# Fitting a nanobody to the charged strands of an S1 motif protein

This site posed a problem of mixed chemistry. On the strands of the target, an S1 motif domain-containing protein, lysines and acidic side chains lay among exposed isoleucines and a methionine. A binder had to cover the greasy groups without leaving the neighbouring charges short of partners.

Target sequence: MAREEIKGTGVDGNYWKPNQEGQEIEGKIIEFISGDYGEQMTIKTPDGNMIDLPAHSDLQDKQRFLKEGDYIYVTLEKLIPNSNPKYNDKKVYKVEREVEEQEKLDD

Starting nanobody: QVQLVESGGGLVQSGDSLRLSCTASGRVQTIVWDGWYRQAPGKRRELVADIVMEFVQTYADSVKGRFTISRDNTKDTVYLQMNSLKPEDTAVYYCNAYWRYVRVLYWGKGTQVTVSS

Predicted starting complex, target first:
């Protein structure tokens, strides 16, 4: 019998605030918004909720390749400890986008 | 101050059609993401279809070819035409609307659709 770890999503109200490696959120990008720490994405989750994603540099670097209407999966992949305990850990994200499946030409 | 009102649900038999309506009352904003969602007993709420203005964005795989979403901007109303209904379509159907300019999400109260075999 296999066991599987159950992780929270990191959703806190209207925001995704992941703090555990492997936490994931998915949805359709409905807009890019400007905040105090730069551009952020707002996504619509499969159950119809609107969630703002973090304004973290790693995610901002990747979101430049995304557009409204893209369906994405975002995973907190790694927490990198800050050598200065005064500052927060760096969060590294995996970002995947759904694409149309190409017709297979080989057989 | 804005209300979404669903109508058109009911009890029907397998193979029947129903048309759901979702009308916004109050002040309406111009760019709106509208959606229909459904929740069956014991299941999570799921997207059925969504639309931006008059342009369809998504249909759930389970309803493609059978359901059609449309919007009449002159009446601030979004429709879900449900054809070839199956017992597995039984659920409470909710509409929602995300009004981008004001960044507000509104939900309707839901309308029950029951499809008997």
């Amino acid at each position: 019998m296999a066991r599987e770890e159950i992780k929270g999503t990191g959703v806190d109200g209207n925001y995704w605030k992941p703090n555990q490696e492997g936490q994931e959120i998915e949805g359709k990008i409905i807009e890019f918004i400007s905040g105090d720490y730069g551009e952020q994405m707002t996504i619509k989750t499969p159950d119809g909720n609107m969630i703002d994603l973090p304004a973290h540099s790693d995610l901002q670097d990747k979101q430049r390749f995304l557009k409204e209407g893209d369906y994405i999966y975002v995973t907190l992949e790694k927490l990198i400890p800050n050598s200065n305990p005064k500052y927060n850990d760096k969060k590294v994200y995996k970002v995947e986008r759904e694409v149309e499946e190409q017709e297979k030409l080989d057989d | 101050q804005v209300q979404l009102v669903e109508s058109g649900g009911g009890l029907v038999q397998s193979g029947d059609s129903l048309r759901l309506s979702c009308t916004a009352s109050g002040r309406v904003q111009t760019i709106v993401w509208d959606g229909w969602y459904r929740q069956a007993p014991g299941k999570r709420r799921e997207l059925v279809a969504d639309i931006v203005m008059e342009f369809v964005q998504t249909y759930a795989d389970s309803v493609k070819g059978r359901f059609t979403i449309s919007r009449d901007n002159t009446k601030d109303t979004v429709y879900l035409q449900m054809n070839s209904l199956k017992p597995e379509d039984t659920a409470v159907y909710y509409c929602n609307a995300y009004w981008r300019y004001v960044r507000v999400l509104y939900w309707g109260k839901g309308t029950q659709v029951t499809v008997s075999s």

Nothing was tested at the bench, so all structures and effects on binding are model predictions. Residues are numbered sequentially along each chain, not by an antibody scheme. Each mutant carried substitutions in the nanobody and was compared with the running best, initially the starting design.

## CDR3 and CDR2 against the target's charges

Y98F/R103S greatly reduced predicted binding. Binder Tyr98 had lain against target Ile30, Glu31 and Met50, hydrogen-bonding to Glu31. Binder Arg103 had formed salt bridges with target Glu31 and Asp52, hydrogen-bonded to Thr42 and touched Ile33. The mutant could not be placed reliably, but losing both a hydroxyl and a positive charge plausibly left this acidic patch poorly matched.

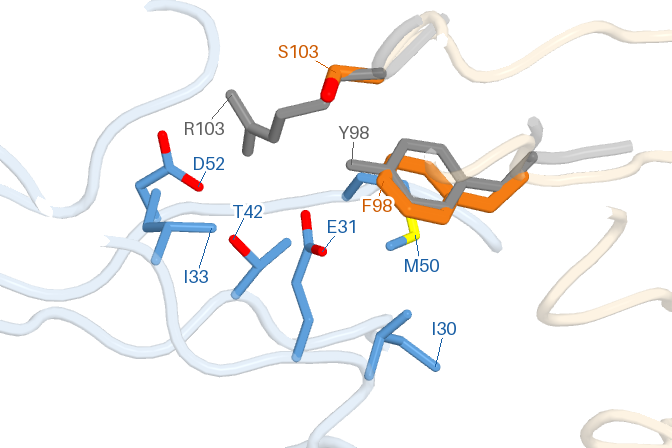
Y98F/R103S near target Ile30, Glu31, Met50 and Asp52, with old side chains gray, new ones orange and target residues blue. In every panel, a dashed line is a polar contact in that particular model; the text counts only contacts that most of the models share.

D50N/Y98K/L105Y was expected to be a much weaker binder. Binder Asp50 had paired with target Lys28 and Lys44, and binder Leu105 had rested on target Met50. Asparagine cannot form salt bridges, and lysine lacks tyrosine's flat ring, although no dependable pose emerged to show which loss mattered.

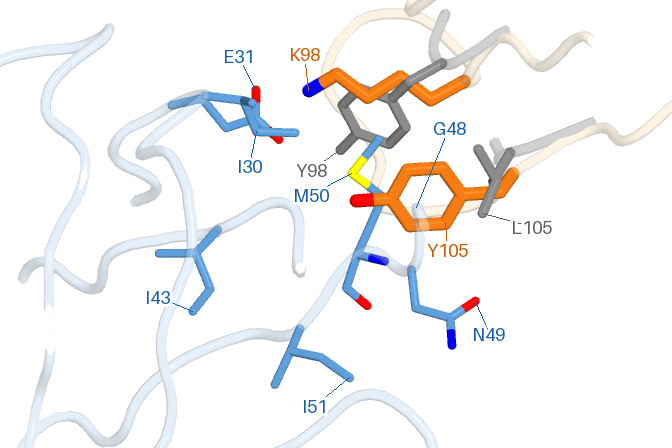
Y98K and L105Y, laid onto the earlier pose, near target Ile30, Glu31, Gly48 and Met50.

With T58Y/Y98R/R103N, computed binding went down sharply, and the placement was again uncertain. Binder Thr58 had hydrogen-bonded to target Lys28, so three contacting side chains changed at once. An arginine at position 98 might seem to suit target Glu31, but it did not rescue this combination.

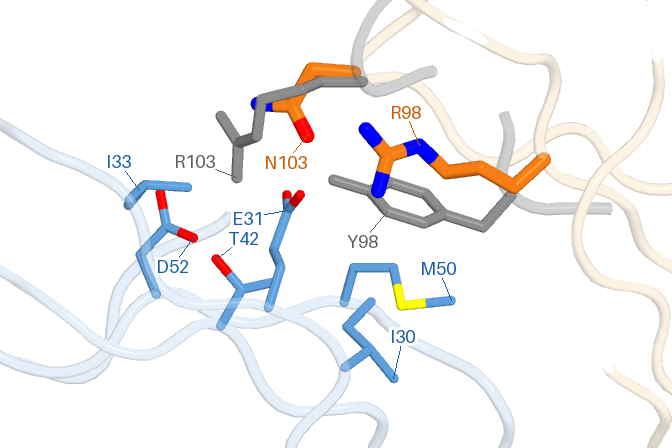
R103N and Y98R, laid onto the earlier pose, near target Glu31, Thr42, Met50 and Asp52.

D50E/R103H reduced predicted binding. Glutamate kept the charge of binder Asp50 but lengthened its reach, while histidine is shorter than arginine and mostly neutral. Either could have disturbed the salt bridges, though the model settled on no clear pose. The starting design remained the running best.

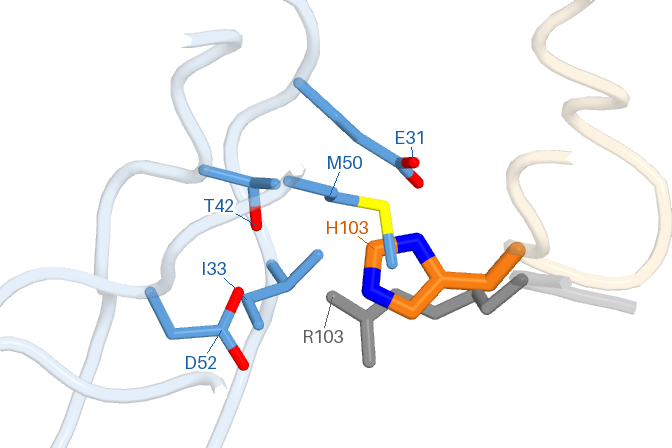
R103H near target Glu31, Ile33, Thr42, Met50 and Asp52.

## CDR1 and the surroundings of target Lys44

Q29S/V32K/L105N improved predicted binding and became the running best. Binder positions 29 and 32 made no lasting contact before or after. Binder Asn105 kept leucine's contact with target Met50 and added a hydrogen bond to the Gly48 backbone, as a small amide is well suited to do.

Nearby partners were exchanged too. Binder Asn96 moved its hydrogen bond from target Gly48 to Lys44, which lost its hydrogen bond with binder Tyr37 and its salt bridge with binder Asp50. L105N was the most visible contributor, but it was not tested alone.

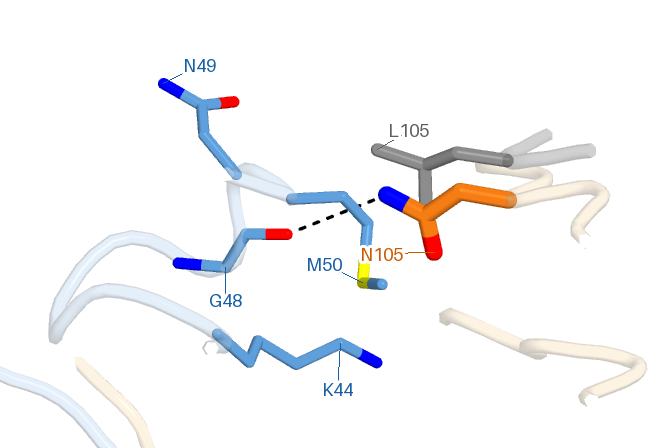
L105N near target Lys44, Gly48, Asn49 and Met50.

W33I/D34V was predicted to stabilize the complex further and was carried forward. Binder Trp33 had covered target Lys28 and Ile30, whereas the smaller Ile33 met Ile30 and Lys44. Binder position 34 stayed out of contact.

Binder Lys32 now leaned on target Ile30 and formed a salt bridge with Glu68, which binder Arg100 gave up. Binder Asn105 gained a hydrogen bond to target Lys44, and binder Arg103 left target Ile33. Removing the bulky indole may have let CDR1 settle closer, although Val34 could also have altered the loop.

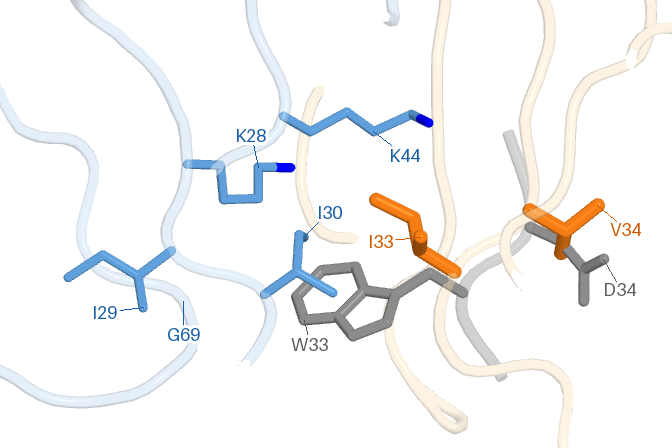
W33I/D34V near target Lys28, Ile30, Lys44 and Gly69.

## The surface around target Ile30 and Glu31

The modelled interaction got much weaker with Y98F/R100Y. Binder Phe98 still covered target Ile30, Glu31 and Met50, but could not hydrogen-bond to Glu31. Binder Tyr100 lay against that glutamate, which Arg100 had only grazed, and binder Ile33 lost touch with target Lys44. Covering a carboxylate while removing a hydrogen-bond donor and a nearby positive charge was probably costly.

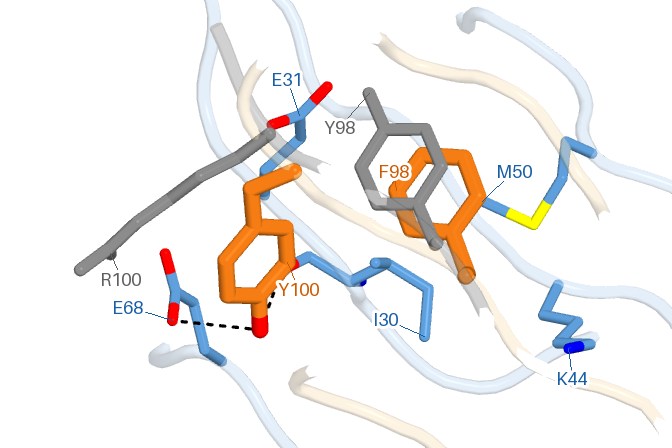
Y98F/R100Y near target Ile30, Glu31, Met50 and Glu68.

I33Y/D50L was predicted to destabilize the complex severely, and it yielded no trustworthy pose. Tyrosine returned bulk to where binder Ile33 had fitted against target Ile30 and Lys44. Leucine removed the charge with which binder Asp50 had paired with target Lys28. Crowding and an unpartnered lysine were both possible causes.

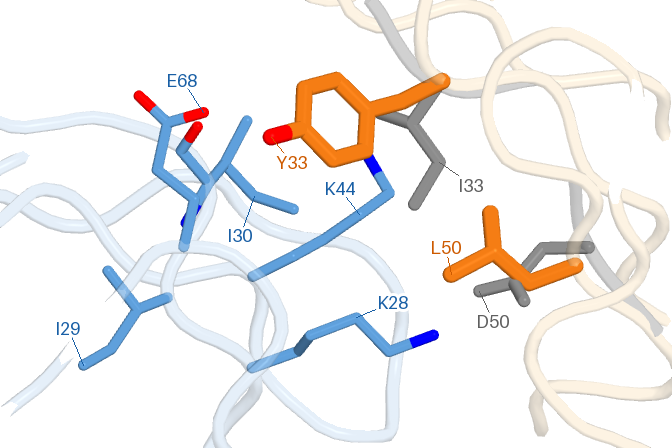
I33Y/D50L, laid onto the earlier pose, near target Lys28, Ile30 and Lys44.

For I33V/Y98V, computed binding went down a long way. Binder Val33 reached target Ile30 but no longer Lys44. Binder Val98 retained only target Met50, giving up Ile30 and Glu31 along with the hydrogen bond. Binder Lys32 gained a salt bridge with target Glu31, and binder Arg103 regained target Ile33, but these apparently could not offset the thinner packing.

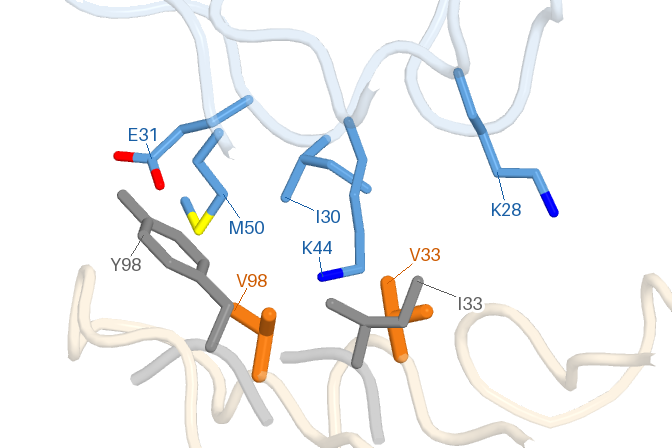
I33V/Y98V near target Ile30, Glu31, Lys44 and Met50.

## Loop positions beside the interface

E54S/Y101A was expected to be a weaker binder. Neither binder position, in CDR2 and CDR3 respectively, made a steady contact before or after, and the only change was that binder Arg103 touched target Ile33 again. The contacts did not explain this result.

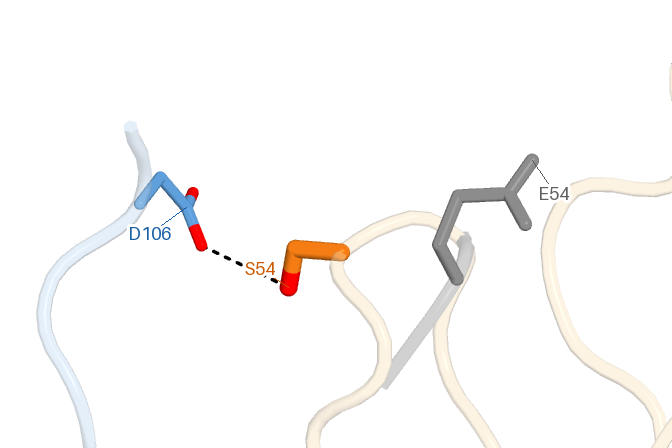
E54S and target Asp106, with the earlier binder laid onto the new pose.

## The polar contacts at target Lys28, Lys44 and Glu31

Predicted binding was greatly reduced by N96D/Y98F/R100Y. Binder Asn96 had hydrogen-bonded to target Lys44, and aspartate could in principle have made that a salt bridge. However, the other two substitutions had already fared badly together, and without a reliable pose the aspartate's own effect remained unknown.

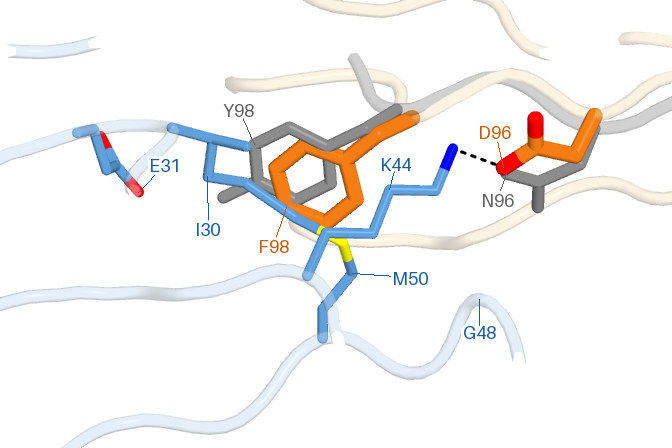
N96D and Y98F near target Ile30, Glu31, Lys44, Gly48 and Met50.

D50Q/R103V/N105W made the modelled interaction far weaker and left the placement unresolved. It neutralized the binder's partners for target Lys28 and for Glu31 and Asp52. It also put a large ring where binder Asn105 had hydrogen-bonded to target Lys44 and the Gly48 backbone, so several polar links were at risk together.

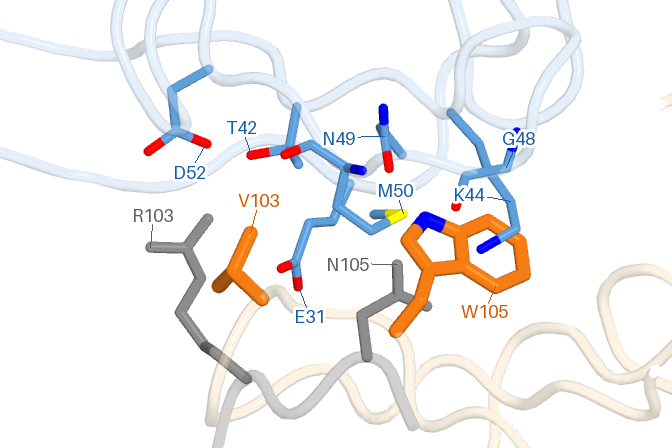
R103V and N105W, laid onto the earlier pose, near target Glu31, Lys44, Gly48 and Asp52.

N96I/Y98F was predicted to destabilize the complex strongly. No convincing pose was found, but neither new side chain could make its predecessor's hydrogen bond, from binder position 96 to target Lys44 or from position 98 to target Glu31. Nonpolar groups were probably poor neighbours for these charges.

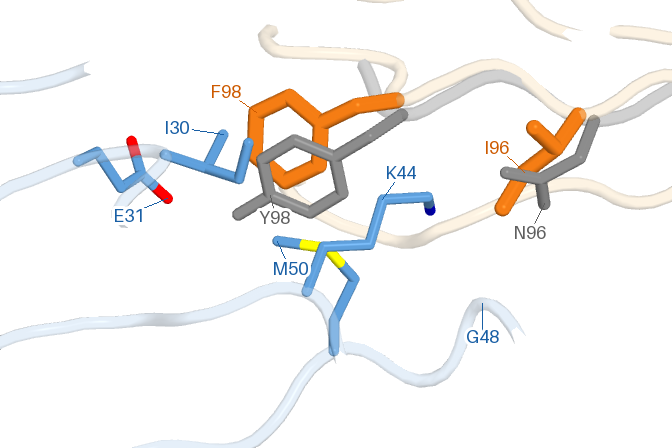
N96I/Y98F, laid onto the earlier pose, near target Glu31, Lys44, Gly48 and Met50.

Computed binding also went down steeply with D50W/N105E, which the model could not position with confidence. Tryptophan replaced the binder's salt-bridge partner for target Lys28 with uncharged bulk. Glutamate at binder position 105 might have attracted target Lys44, but it cannot donate a hydrogen bond to a backbone carbonyl such as that of Gly48. The running best was still the mutant that had introduced W33I/D34V.

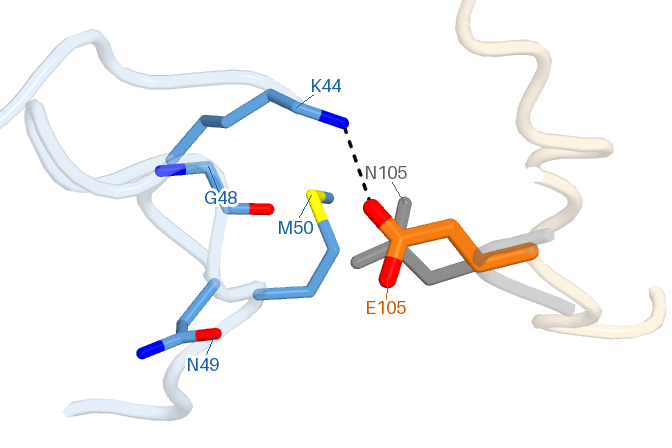
N105E near target Lys44, Gly48, Asn49 and Met50.

## Either side of target Ile30

T30D/V52F was expected to be a stronger binder and became the running best. Binder Val52 had merely brushed target Lys28, whereas Phe52 spread across target Ile30, Glu68 and Gly69. Binder Lys32 also gained a hydrogen bond to the target's Ile30 backbone. The ring plausibly filled unused space, since a glycine leaves room for close approach. Binder position 30 made no steady contact in either form, though an indirect contribution remained possible.

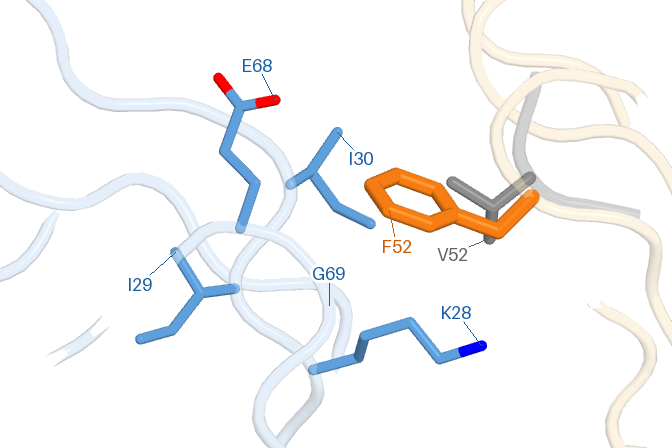
V52F near target Lys28, Ile30, Glu68 and Gly69.

Y98F/R103S, made on this new background, greatly reduced predicted binding. Binder Phe98 kept the packing against target Ile30, Glu31 and Met50 but lost the hydrogen bond. Binder Ser103 hydrogen-bonded to target Glu31, in place of arginine's two salt bridges and its hydrogen bond to Thr42. The pose shifted, and binder Phe52 slipped off target Ile30, suggesting that these polar contacts helped hold the whole nanobody in register.

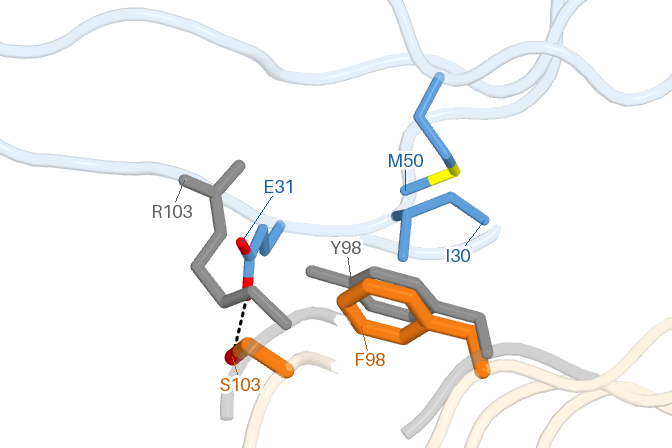
Y98F/R103S near target Ile30, Glu31 and Met50, with the earlier binder laid onto the new pose.

## What the target wants from a binder

The best design overall carried Q29S/T30D/V32K/W33I/D34V/V52F/L105N. It was expected to be a much stronger binder than the start, although its interface was modelled with only moderate confidence.

Best sequence: QVQLVESGGGLVQSGDSLRLSCTASGRVSDIKIVGWYRQAPGKRRELVADIFMEFVQTYADSVKGRFTISRDNTKDTVYLQMNSLKPEDTAVYYCNAYWRYVRVNYWGKGTQVTVSS

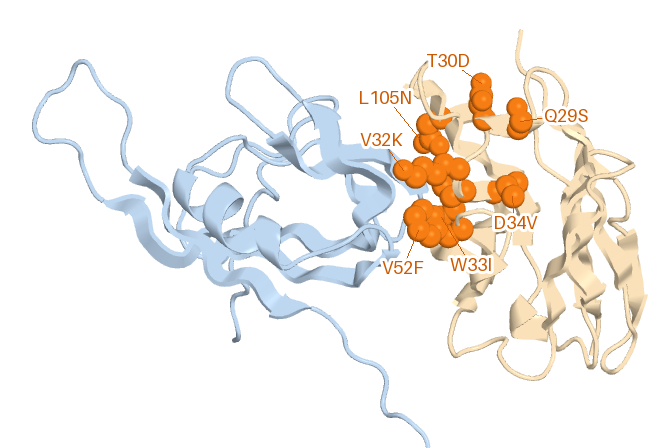
The whole final complex, with the target pale blue, the binder pale orange and side chains that differ from the start as orange spheres.

The predictions favored keeping binder Tyr98, whose ring covered target Ile30 and Met50 and whose hydroxyl suited Glu31. They also favored Arg103 for target Glu31, Asp52 and Thr42, and Asp50, supported by Thr58, for target Lys28. Every mutant that changed binder position 50, 98 or 103 had reduced predicted binding, though none changed just one residue.

Around target Ile30, the favored binder offered a medium-sized aliphatic side chain at 33, an aromatic ring at 52 and a lysine at 32 that reached target Glu68. Near target Lys44 and Gly48, it offered small neutral amides at 96 and 105. Binder framework residues Tyr37, Arg45, Leu47 and Trp107 held the target's Pro46 to Gly48 turn and were never varied.

The predictions argued against removing the partners of the target's charges, shrinking binder position 98, or combining such losses with large rings at 33, 50 or 105. They also cautioned against assuming that loop residues without contacts can be changed freely.